# Shaping an antibody Fv against a winged helix regulator

The surface covered by this antibody Fv lay on a winged helix-turn-helix transcriptional regulator from Oceanipulchritudo coccoides, possibly one domain of the full protein. It comprised a helix end with its adjoining loop, a neighbouring strand, and the helix near the C-terminus. All structures and binding effects described here were inferred by computation, and none was measured.

Target sequence: MMRLLSHPERLKILCHLGVEGELNVGEILKRIPLSGSALSQHLAKLRKEGLVQTRKDRQTIYYRVGREDVMEILATLHGLYCEN

Starting Fv: VH: QVQLVQSGAEVKKPGSSVKVSCKASGGTFSKFVLGWVRQAPGQGLEWVGSVRVRIGTANYARKFQGRVTITADKSSNIAYMELTSLRFEDTAVYYCARLTRLYDSDGNFSTSRVMDVWGQGTTVTVSS VL: QSALTQPPSASGSPGQSVTISCTGTYNDVRYYRYISWYQQHAGKVPKLMIFENSRRPSGVPDRFSGSKSGNTASLTVSGLQAEDEADYYCSSDDNLGLYTVFGGGTKLTVL

Modelled complex:
Amino acid sequence: MMRLLSHPERLKILCHLGVEGELNVGEILKRIPLSGSALSQHLAKLRKEGLVQTRKDRQTIYYRVGREDVMEILATLHGLYCEN
Amino acid sequence: QVQLVQSGAEVKKPGSSVKVSCKASGGTFSKFVLGWVRQAPGQGLEWVGSVRVRIGTANYARKFQGRVTITADKSSNIAYMELTSLRFEDTAVYYCARLTRLYDSDGNFSTSRVMDVWGQGTTVTVSS
Amino acid sequence: QSALTQPPSASGSPGQSVTISCTGTYNDVRYYRYISWYQQHAGKVPKLMIFENSRRPSGVPDRFSGSKSGNTASLTVSGLQAEDEADYYCSSDDNLGLYTVFGGGTKLTVL
Repeated sequence: MMRLLSHPERLKILCHLGVEGELNVGEILKRIPLSGSALSQHLAKLRKEGLVQTRKDRQTIYYRVGREDVMEILATLHGLYCEN
Repeated sequence: QVQLVQSGAEVKKPGSSVKVSCKASGGTFSKFVLGWVRQAPGQGLEWVGSVRVRIGTANYARKFQGRVTITADKSSNIAYMELTSLRFEDTAVYYCARLTRLYDSDGNFSTSRVMDVWGQGTTVTVSS
Repeated sequence: QSALTQPPSASGSPGQSVTISCTGTYNDVRYYRYISWYQQHAGKVPKLMIFENSRRPSGVPDRFSGSKSGNTASLTVSGLQAEDEADYYCSSDDNLGLYTVFGGGTKLTVL
């Protein structure tokens, strides 16, 4: 948990997912200056640790925060780290 | 199940303060997020603020910043909303409500929070 | 106006369908992505009718339905009954439970 949240790009991804609910890869790329491959690596690590979950709608994969305790951390950190 | 019971009606003078209580029964109070909503006579619902009981962190609508304090006491299962420097326009029914995520049959929680359980309301009247 | 806009009133006859709109600013995605609807009878506490735009909590009749297109959400009450006469509020939050907004409310009259 703490190790993953200390990575600024992963924290930014979680902030956007927490505030906006669900986002697909294209929507995340519009919000965070990452390459598609870099984003895929971050999302894979977040998913492996259970910090995000996915939902498939036709051919599109949507990501969301996968744990309520992560939502609570984001709510606590919101004013410091989630506002762009 | 979860019930929220609020303190009784209050009559206050302008410039004074009011502290409304909201006692929870059922569920795990330390996990609650409690919101406060008011409704002036003949008017709509208005958000006041919320508290995350576990950590005691509160958030307030900008309109109430500086006049409202929302707290929770884990040992008694009671949340409080205190509004200071009362004005005539603060006359309203004040509700507490639980902000929660609803789960589907597959165990997935909702992305947004909703107010699924409401207290009965506390009428606060500000008059001279 | 930076929140959710509802018509102040709506009406219908028993058995008809009535739709109530809720329009948010399209520049504030946090407040209009997921809409909830609350029903409030006179003198009563509000009751959750719809969440996440279109989902019904247990115990809410299926004649209450919700939808959303763009920045406008809609509550439709079909098979209108006398007990549906109430105030209806749309609401949205930032999904973190930090900040909530309500629409101005719509008084639904059953003729």

Binder residues are marked HC (heavy chain) or LC (light chain) and numbered sequentially along each chain, without an antibody numbering scheme. Unmarked residues belong to the target.

At the start, the light chain covered Gly18 to Gly21 and reached Leu74, Ala75 and His78. The heavy chain met Arg64, the following loop, and the helix bearing Glu68, Met71 and Glu72. Each candidate was built on and compared with the working design, the best found up to that point.

## The light chain between Gly18 and His78

In the model, changing LC Leu96 to Thr appeared to leave the binder far worse at binding. This CDR-L3 leucine had rested against Gly18, Leu74, Ala75 and His78, spanning two helices. The candidate could not be placed reliably, perhaps because the shorter, more polar threonine could not fill that largely nonpolar site.

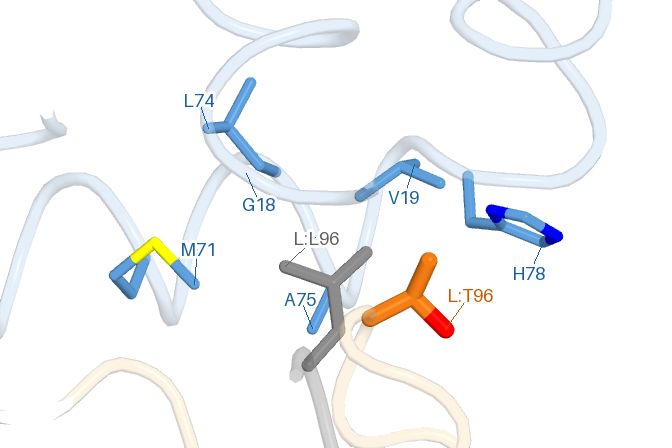
LC Leu96 to Thr near Gly18, Leu74, Ala75 and His78, with the old side chain gray, the new one orange and target residues blue. Throughout, dashed lines are the polar contacts of just the one model drawn; the description keeps to bonds found in a majority of the models.

For LC Arg30 to Lys, in CDR-L1, predicted affinity stayed about level. Arginine had leaned on Val19, whereas lysine made no lasting contact, suggesting that this interaction contributed little.

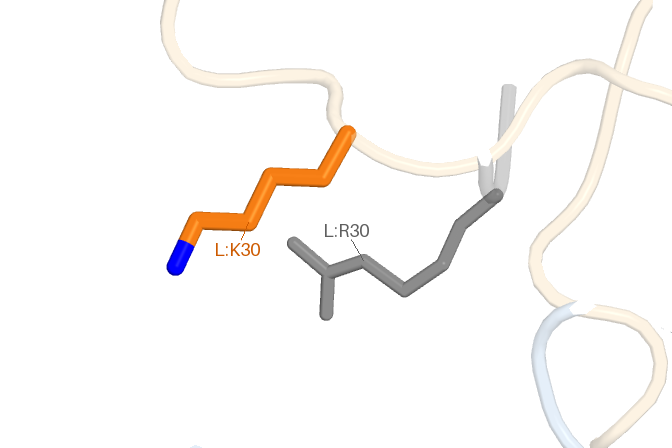
LC Arg30 to Lys, with the old binder overlaid on the new pose and no target residue close enough to draw.

Given LC Leu96 to Ser, the binder was expected to bind far worse. Again no dependable pose emerged. Serine, like threonine, is small and polar, which strengthened the inference that the site required hydrophobic bulk.

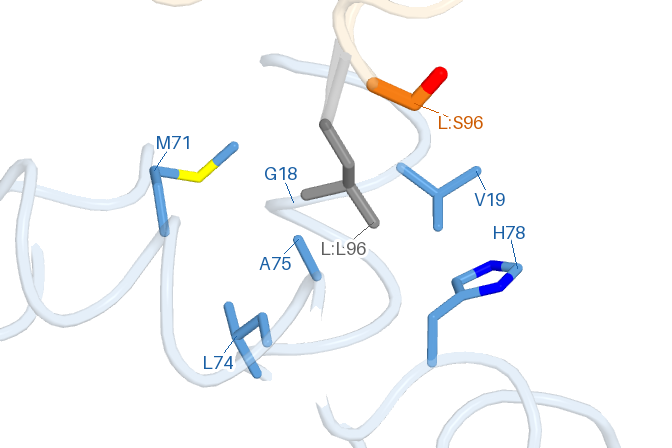
LC Leu96 to Ser amid Gly18, Val19, Met71, Leu74, Ala75 and His78.

The LC Arg30 to Phe candidate roughly kept its predicted affinity. The ring left Val19 and lay against Glu20 and Arg31. Since both a cation and an aromatic ring were tolerated, the position seemed peripheral.

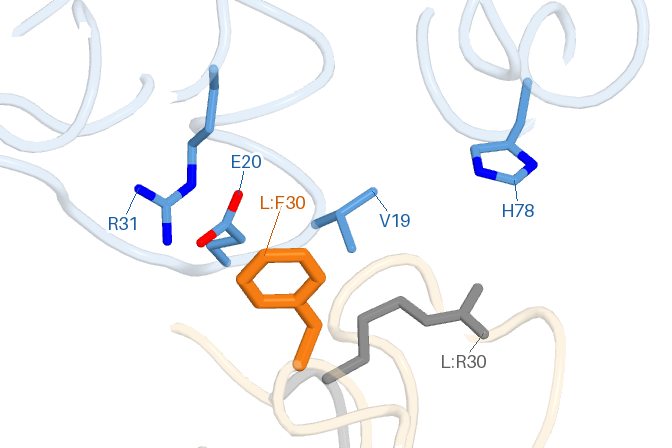
LC Arg30 to Phe with Val19, Glu20, Arg31 and His78.

## The loop from Glu20 to Glu22

Changing LC Arg33 to Lys appeared to improve binding in the model. The CDR-L1 arginine had contacted Glu20 and hydrogen-bonded to its backbone, but sat near the similarly charged Arg31. Lysine bonded to the backbone of both Glu20 and Glu22 without that close approach, plausibly suiting the acidic loop with less repulsion. This candidate became the working design.

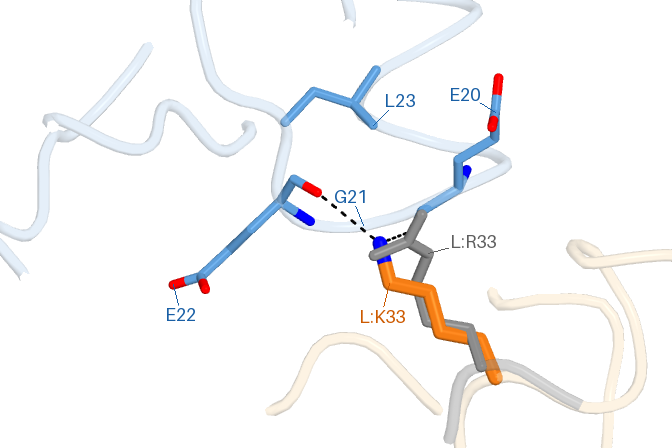
LC Arg33 to Lys beside Glu20, Gly21, Glu22 and Leu23.

For LC Asn95 to Tyr, in CDR-L3, the prediction was a decline in affinity. Asparagine had hydrogen-bonded to the Val19 backbone. Tyrosine spread over Val19, Glu20 and Gly21 but lacked that bond, and HC Tyr103 lost its hold on Glu68. New salt bridges to Glu68 apparently did not compensate, and the mutation was dropped.

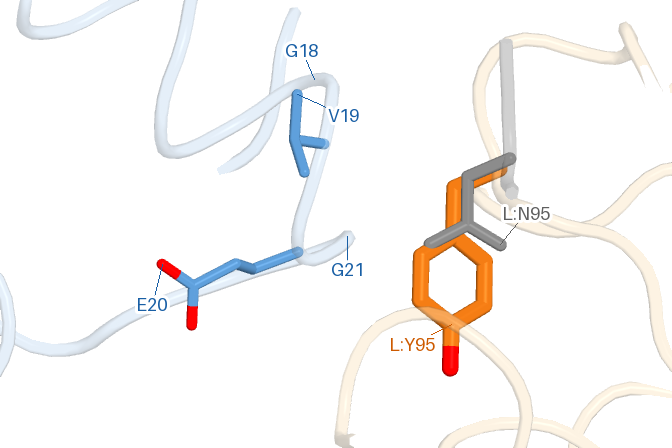
LC Asn95 to Tyr beside Gly18, Val19, Glu20 and Gly21.

## Where CDR-H3 meets the light chain

With HC Arg101 to Ser, HC Tyr103 to Phe, LC Tyr34 to Ser and LC Leu96 to Ile together, the binder was expected to bind worse. The serines gave up contacts with Glu68 and Met71 on the heavy side and Gly21 on the light side. Phenylalanine lacked the hydroxyl for bonding to Glu68, while isoleucine stayed in the nonpolar site, exchanging Leu74 for Met71. The pose shifted, and no single mutation could be blamed.

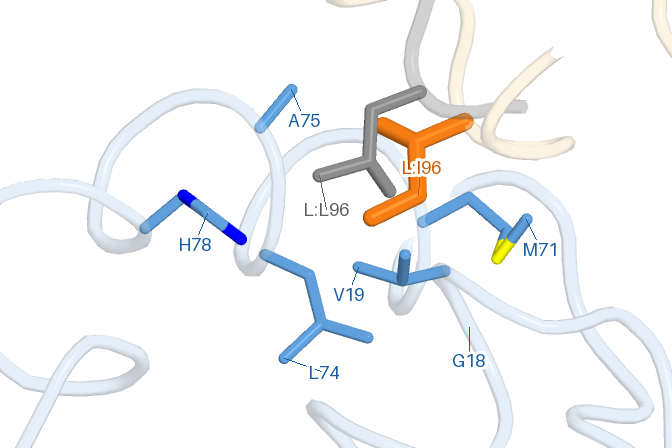
LC Leu96 to Ile among Gly18, Val19, Met71, Leu74, Ala75 and His78.

The candidate combining HC Ile55 to Val, HC Arg101 to Asn, HC Phe109 to Leu and LC Tyr34 to Arg lost predicted affinity. HC Phe109 had bonded to Arg64 through its backbone and covered Gly66 to Glu68 and Met71. In the shifted pose, neither its replacement nor HC Asn101 held the target, and HC Val55 only grazed Glu72 and Thr76. LC Arg34 gained backbone bonds to Val19 and Glu20, probably too little to offset the heavy-chain losses.

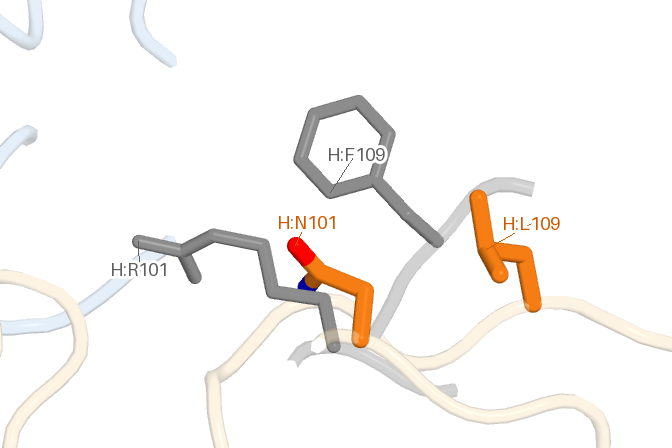
HC Phe109 to Leu and HC Arg101 to Asn, with the old binder overlaid on the new pose and no target residue close enough to draw.

Together, HC Ser110 to Pro, LC Tyr31 to Lys, LC Tyr34 to Phe and LC Leu98 to Tyr appeared to strengthen modelled binding. Proline, like serine, only brushed Arg64. LC Lys31 newly reached Glu20, and LC Phe34 extended from Gly21 to Glu22 and Arg64. LC Tyr98 kept the leucine's contact with His78 while adding packing and a backbone hydrogen bond at Ala75. Credit could not be divided, and all four entered the working design.

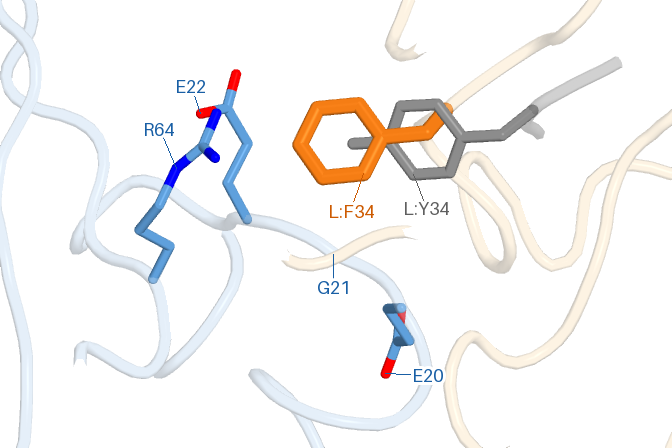
LC Tyr34 to Phe with Glu20, Gly21, Glu22 and Arg64.

For the reversal, LC Phe34 to Tyr, predicted affinity hardly moved. Tyrosine still covered Gly21 and traded the other packing for a hydrogen bond to the Glu22 backbone. Either ring seemed adequate, so this position probably had not driven the preceding gain. Phenylalanine was retained.

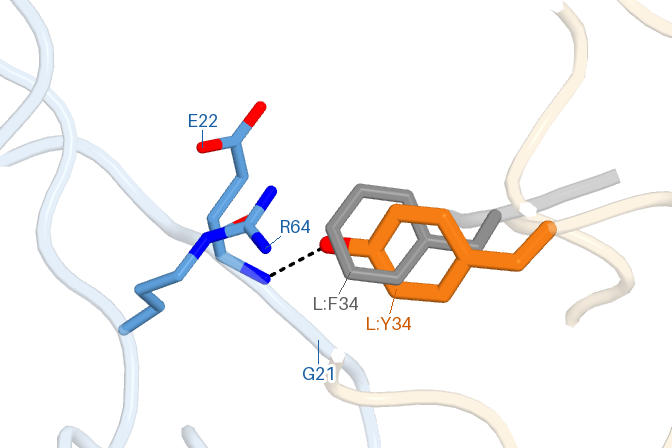
LC Phe34 to Tyr beside Gly21, Glu22 and Arg64.

## The helix from Glu68 to His78

Given LC Tyr98 to Gly, the binder was expected to bind worse. The contacts with Ala75 and His78 vanished, as did salt bridges from HC Arg113 to Glu68 and Glu72. The tyrosine probably helped seat the binder on this helix, although removing the whole side chain did not establish its advantage over leucine.

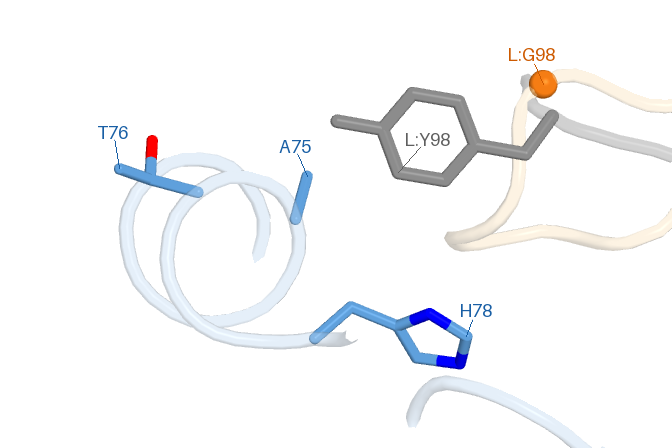
LC Tyr98 to Gly near Ala75, Thr76 and His78.

The candidate carrying HC Arg101 to Glu, HC Tyr103 to Glu, LC Arg30 to Met and LC Glu52 to Arg lost much predicted affinity and had no trustworthy pose. HC Arg101 had by now paired with Glu68, and LC Glu52 with Arg64. Reversing both charges, and adding another acid near Glu68, plausibly replaced attraction with repulsion, though the effects were not separated.

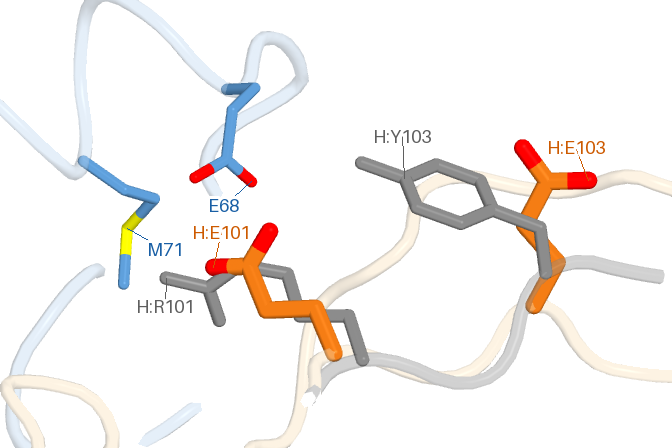
HC Arg101 to Glu and HC Tyr103 to Glu near Glu68 and Met71, with the candidate overlaid on the earlier pose.

Changing HC Arg52 to Thr appeared to leave modelled binding far weaker. This CDR-H2 arginine had formed a salt bridge with Glu72 and touched Ala75. Short, neutral threonine did neither, and HC Arg113 also lost Glu72. A long, positive side chain here therefore seemed central to holding the acidic helix.

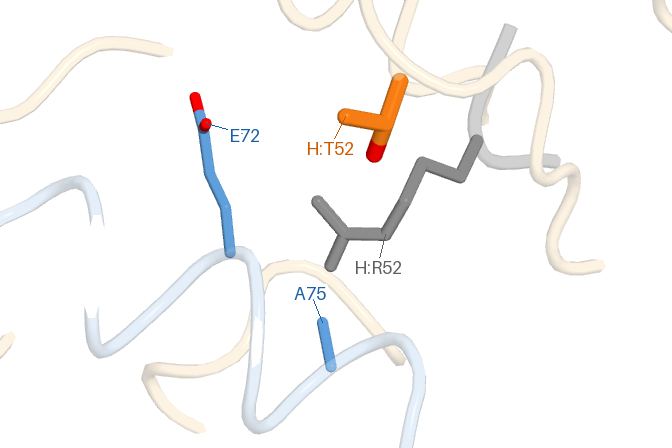
HC Arg52 to Thr near Glu72 and Ala75.

For HC Arg101 to Lys, LC Arg30 to Gln, LC Tyr32 to Arg and LC Arg55 to Ile together, the prediction was a steep decline. No credible pose was found. Lysine preserved the charge facing Glu68, and isoleucine removed a like charge near Arg64, but the ring of LC Tyr32 was no longer available to cover Val19. The cause remained unresolved.

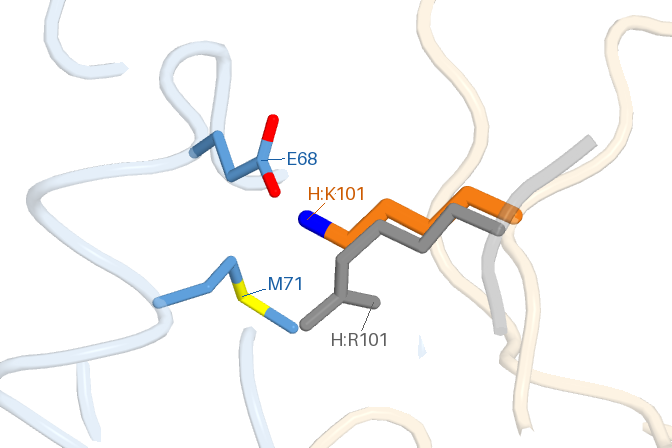
HC Arg101 to Lys near Glu68 and Met71.

## Around Arg64 and Met71

With HC Arg54 to Phe, HC Tyr103 to Phe, HC Phe109 to Val and LC Asp93 to Asn, the binder was expected to bind far worse. HC Arg54 had bonded to Glu72 and Thr76, which phenylalanine could not do. HC Val109 preserved the backbone bonds to Gln53 and Arg64 but lost the ring's coverage of Val65 to Glu68 and Met71. The other two mutations removed only glancing contacts, although any of the four could have mattered.

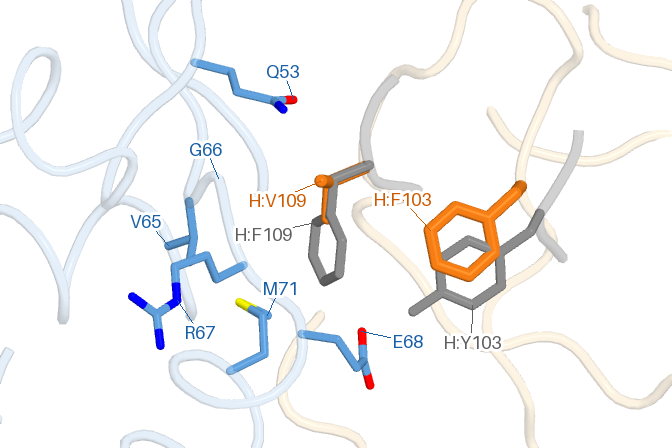
HC Phe109 to Val and HC Tyr103 to Phe with Gln53, Val65, Gly66, Arg67, Glu68 and Met71.

The HC Thr111 to Val candidate gained predicted affinity. In CDR-H3, threonine had rested on Gly21, whereas valine settled against Gly18, Arg64 and Met71. The two are nearly the same size, so exchanging a hydroxyl for a methyl probably suited the nonpolar surroundings of Met71. This candidate became the working design.

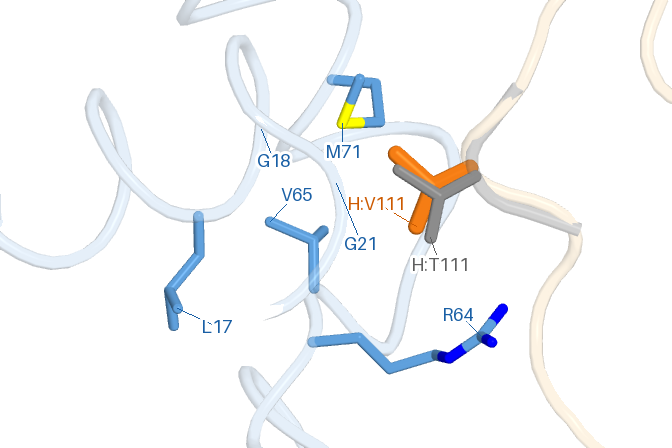
HC Thr111 to Val among Leu17, Gly18, Gly21, Arg64, Val65 and Met71.

## The light-chain rim

In the model, LC Asp93 to Ser appeared to leave the binder far worse at binding. Aspartate had only skimmed Val19, and serine made no stable contact, so direct interactions did not explain the size of the drop. HC Val111 slipped from Gly18 and Met71, suggesting that this CDR-L3 aspartate might support the arrangement of the loops.

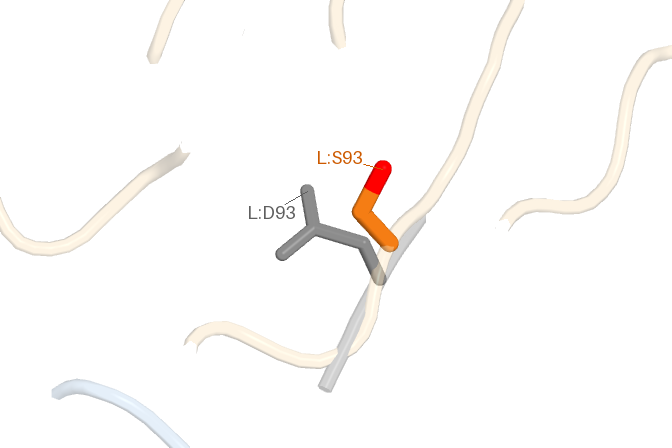
LC Asp93 to Ser, with no target residue close enough to draw.

For LC Val29 to His, predicted affinity fell sharply. Neither residue touched the target consistently at this stage, but LC Lys33 lost its packing on Glu20 and a salt bridge it had acquired with Glu27. The larger, polar histidine may have disturbed CDR-L1, though the contacts could not establish this.

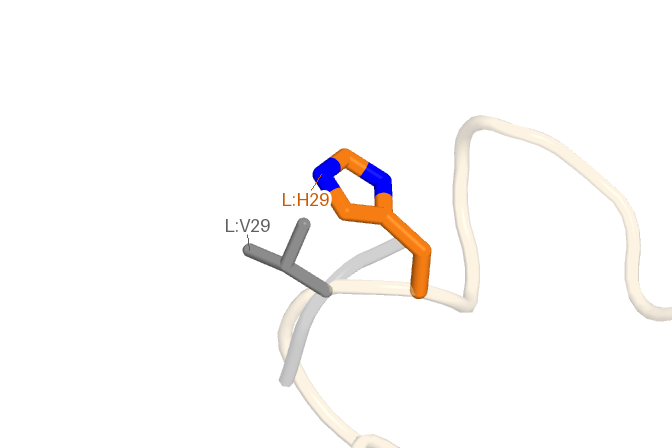
LC Val29 to His, with the old binder overlaid on the new pose and no target residue close enough to draw.

## What the target asks of a binder

The best design carried HC Ser110 to Pro, HC Thr111 to Val, LC Tyr31 to Lys, LC Arg33 to Lys, LC Tyr34 to Phe and LC Leu98 to Tyr. It was predicted to bind far better than the starting Fv, with moderate confidence in its interface.

Final Fv: VH: QVQLVQSGAEVKKPGSSVKVSCKASGGTFSKFVLGWVRQAPGQGLEWVGSVRVRIGTANYARKFQGRVTITADKSSNIAYMELTSLRFEDTAVYYCARLTRLYDSDGNFPVSRVMDVWGQGTTVTVSS VL: QSALTQPPSASGSPGQSVTISCTGTYNDVRKYKFISWYQQHAGKVPKLMIFENSRRPSGVPDRFSGSKSGNTASLTVSGLQAEDEADYYCSSDDNLGYYTVFGGGTKLTVL

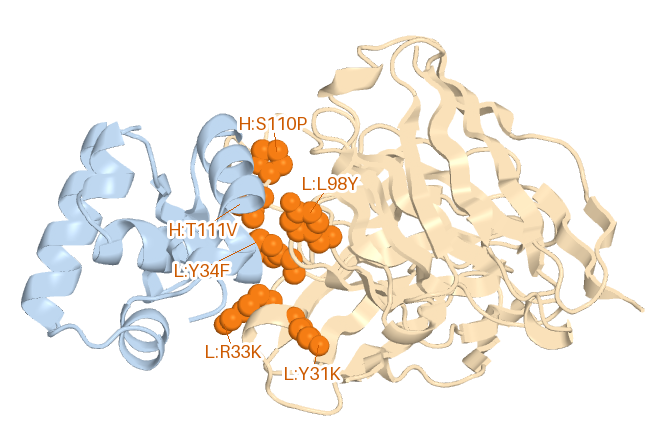
The whole final complex, with the target pale blue, the binder pale orange and side chains that differ from the start as orange spheres.

The predictions favored positive charge facing the acidic helix, most clearly HC Arg52 opposite Glu72. HC Arg113 shared that partner, HC Arg101 paired with Glu68, and LC Glu52 complemented Arg64. They also favored nonpolar packing from LC Leu96 near Leu74 and Ala75 and from HC Val111 near Met71, with LC Tyr98 covering Ala75 and His78. HC Phe109 provided broad coverage, although it and HC Arg101 were changed only alongside other residues.

Along Gly18 to Glu22, the models preferred side chains that could bond to the exposed backbone or meet nearby acids, as LC Asn95 and LC Lys33 did. LC position 34 accepted phenylalanine or tyrosine, and LC position 30 tolerated varied chemistry. The predictions argued against small polar residues at LC position 96, loss of the HC Arg52 charge and, less directly, reversal of paired charges. They also favored keeping LC Asp93 and LC Val29, which seemed to matter despite making little or no contact with the target.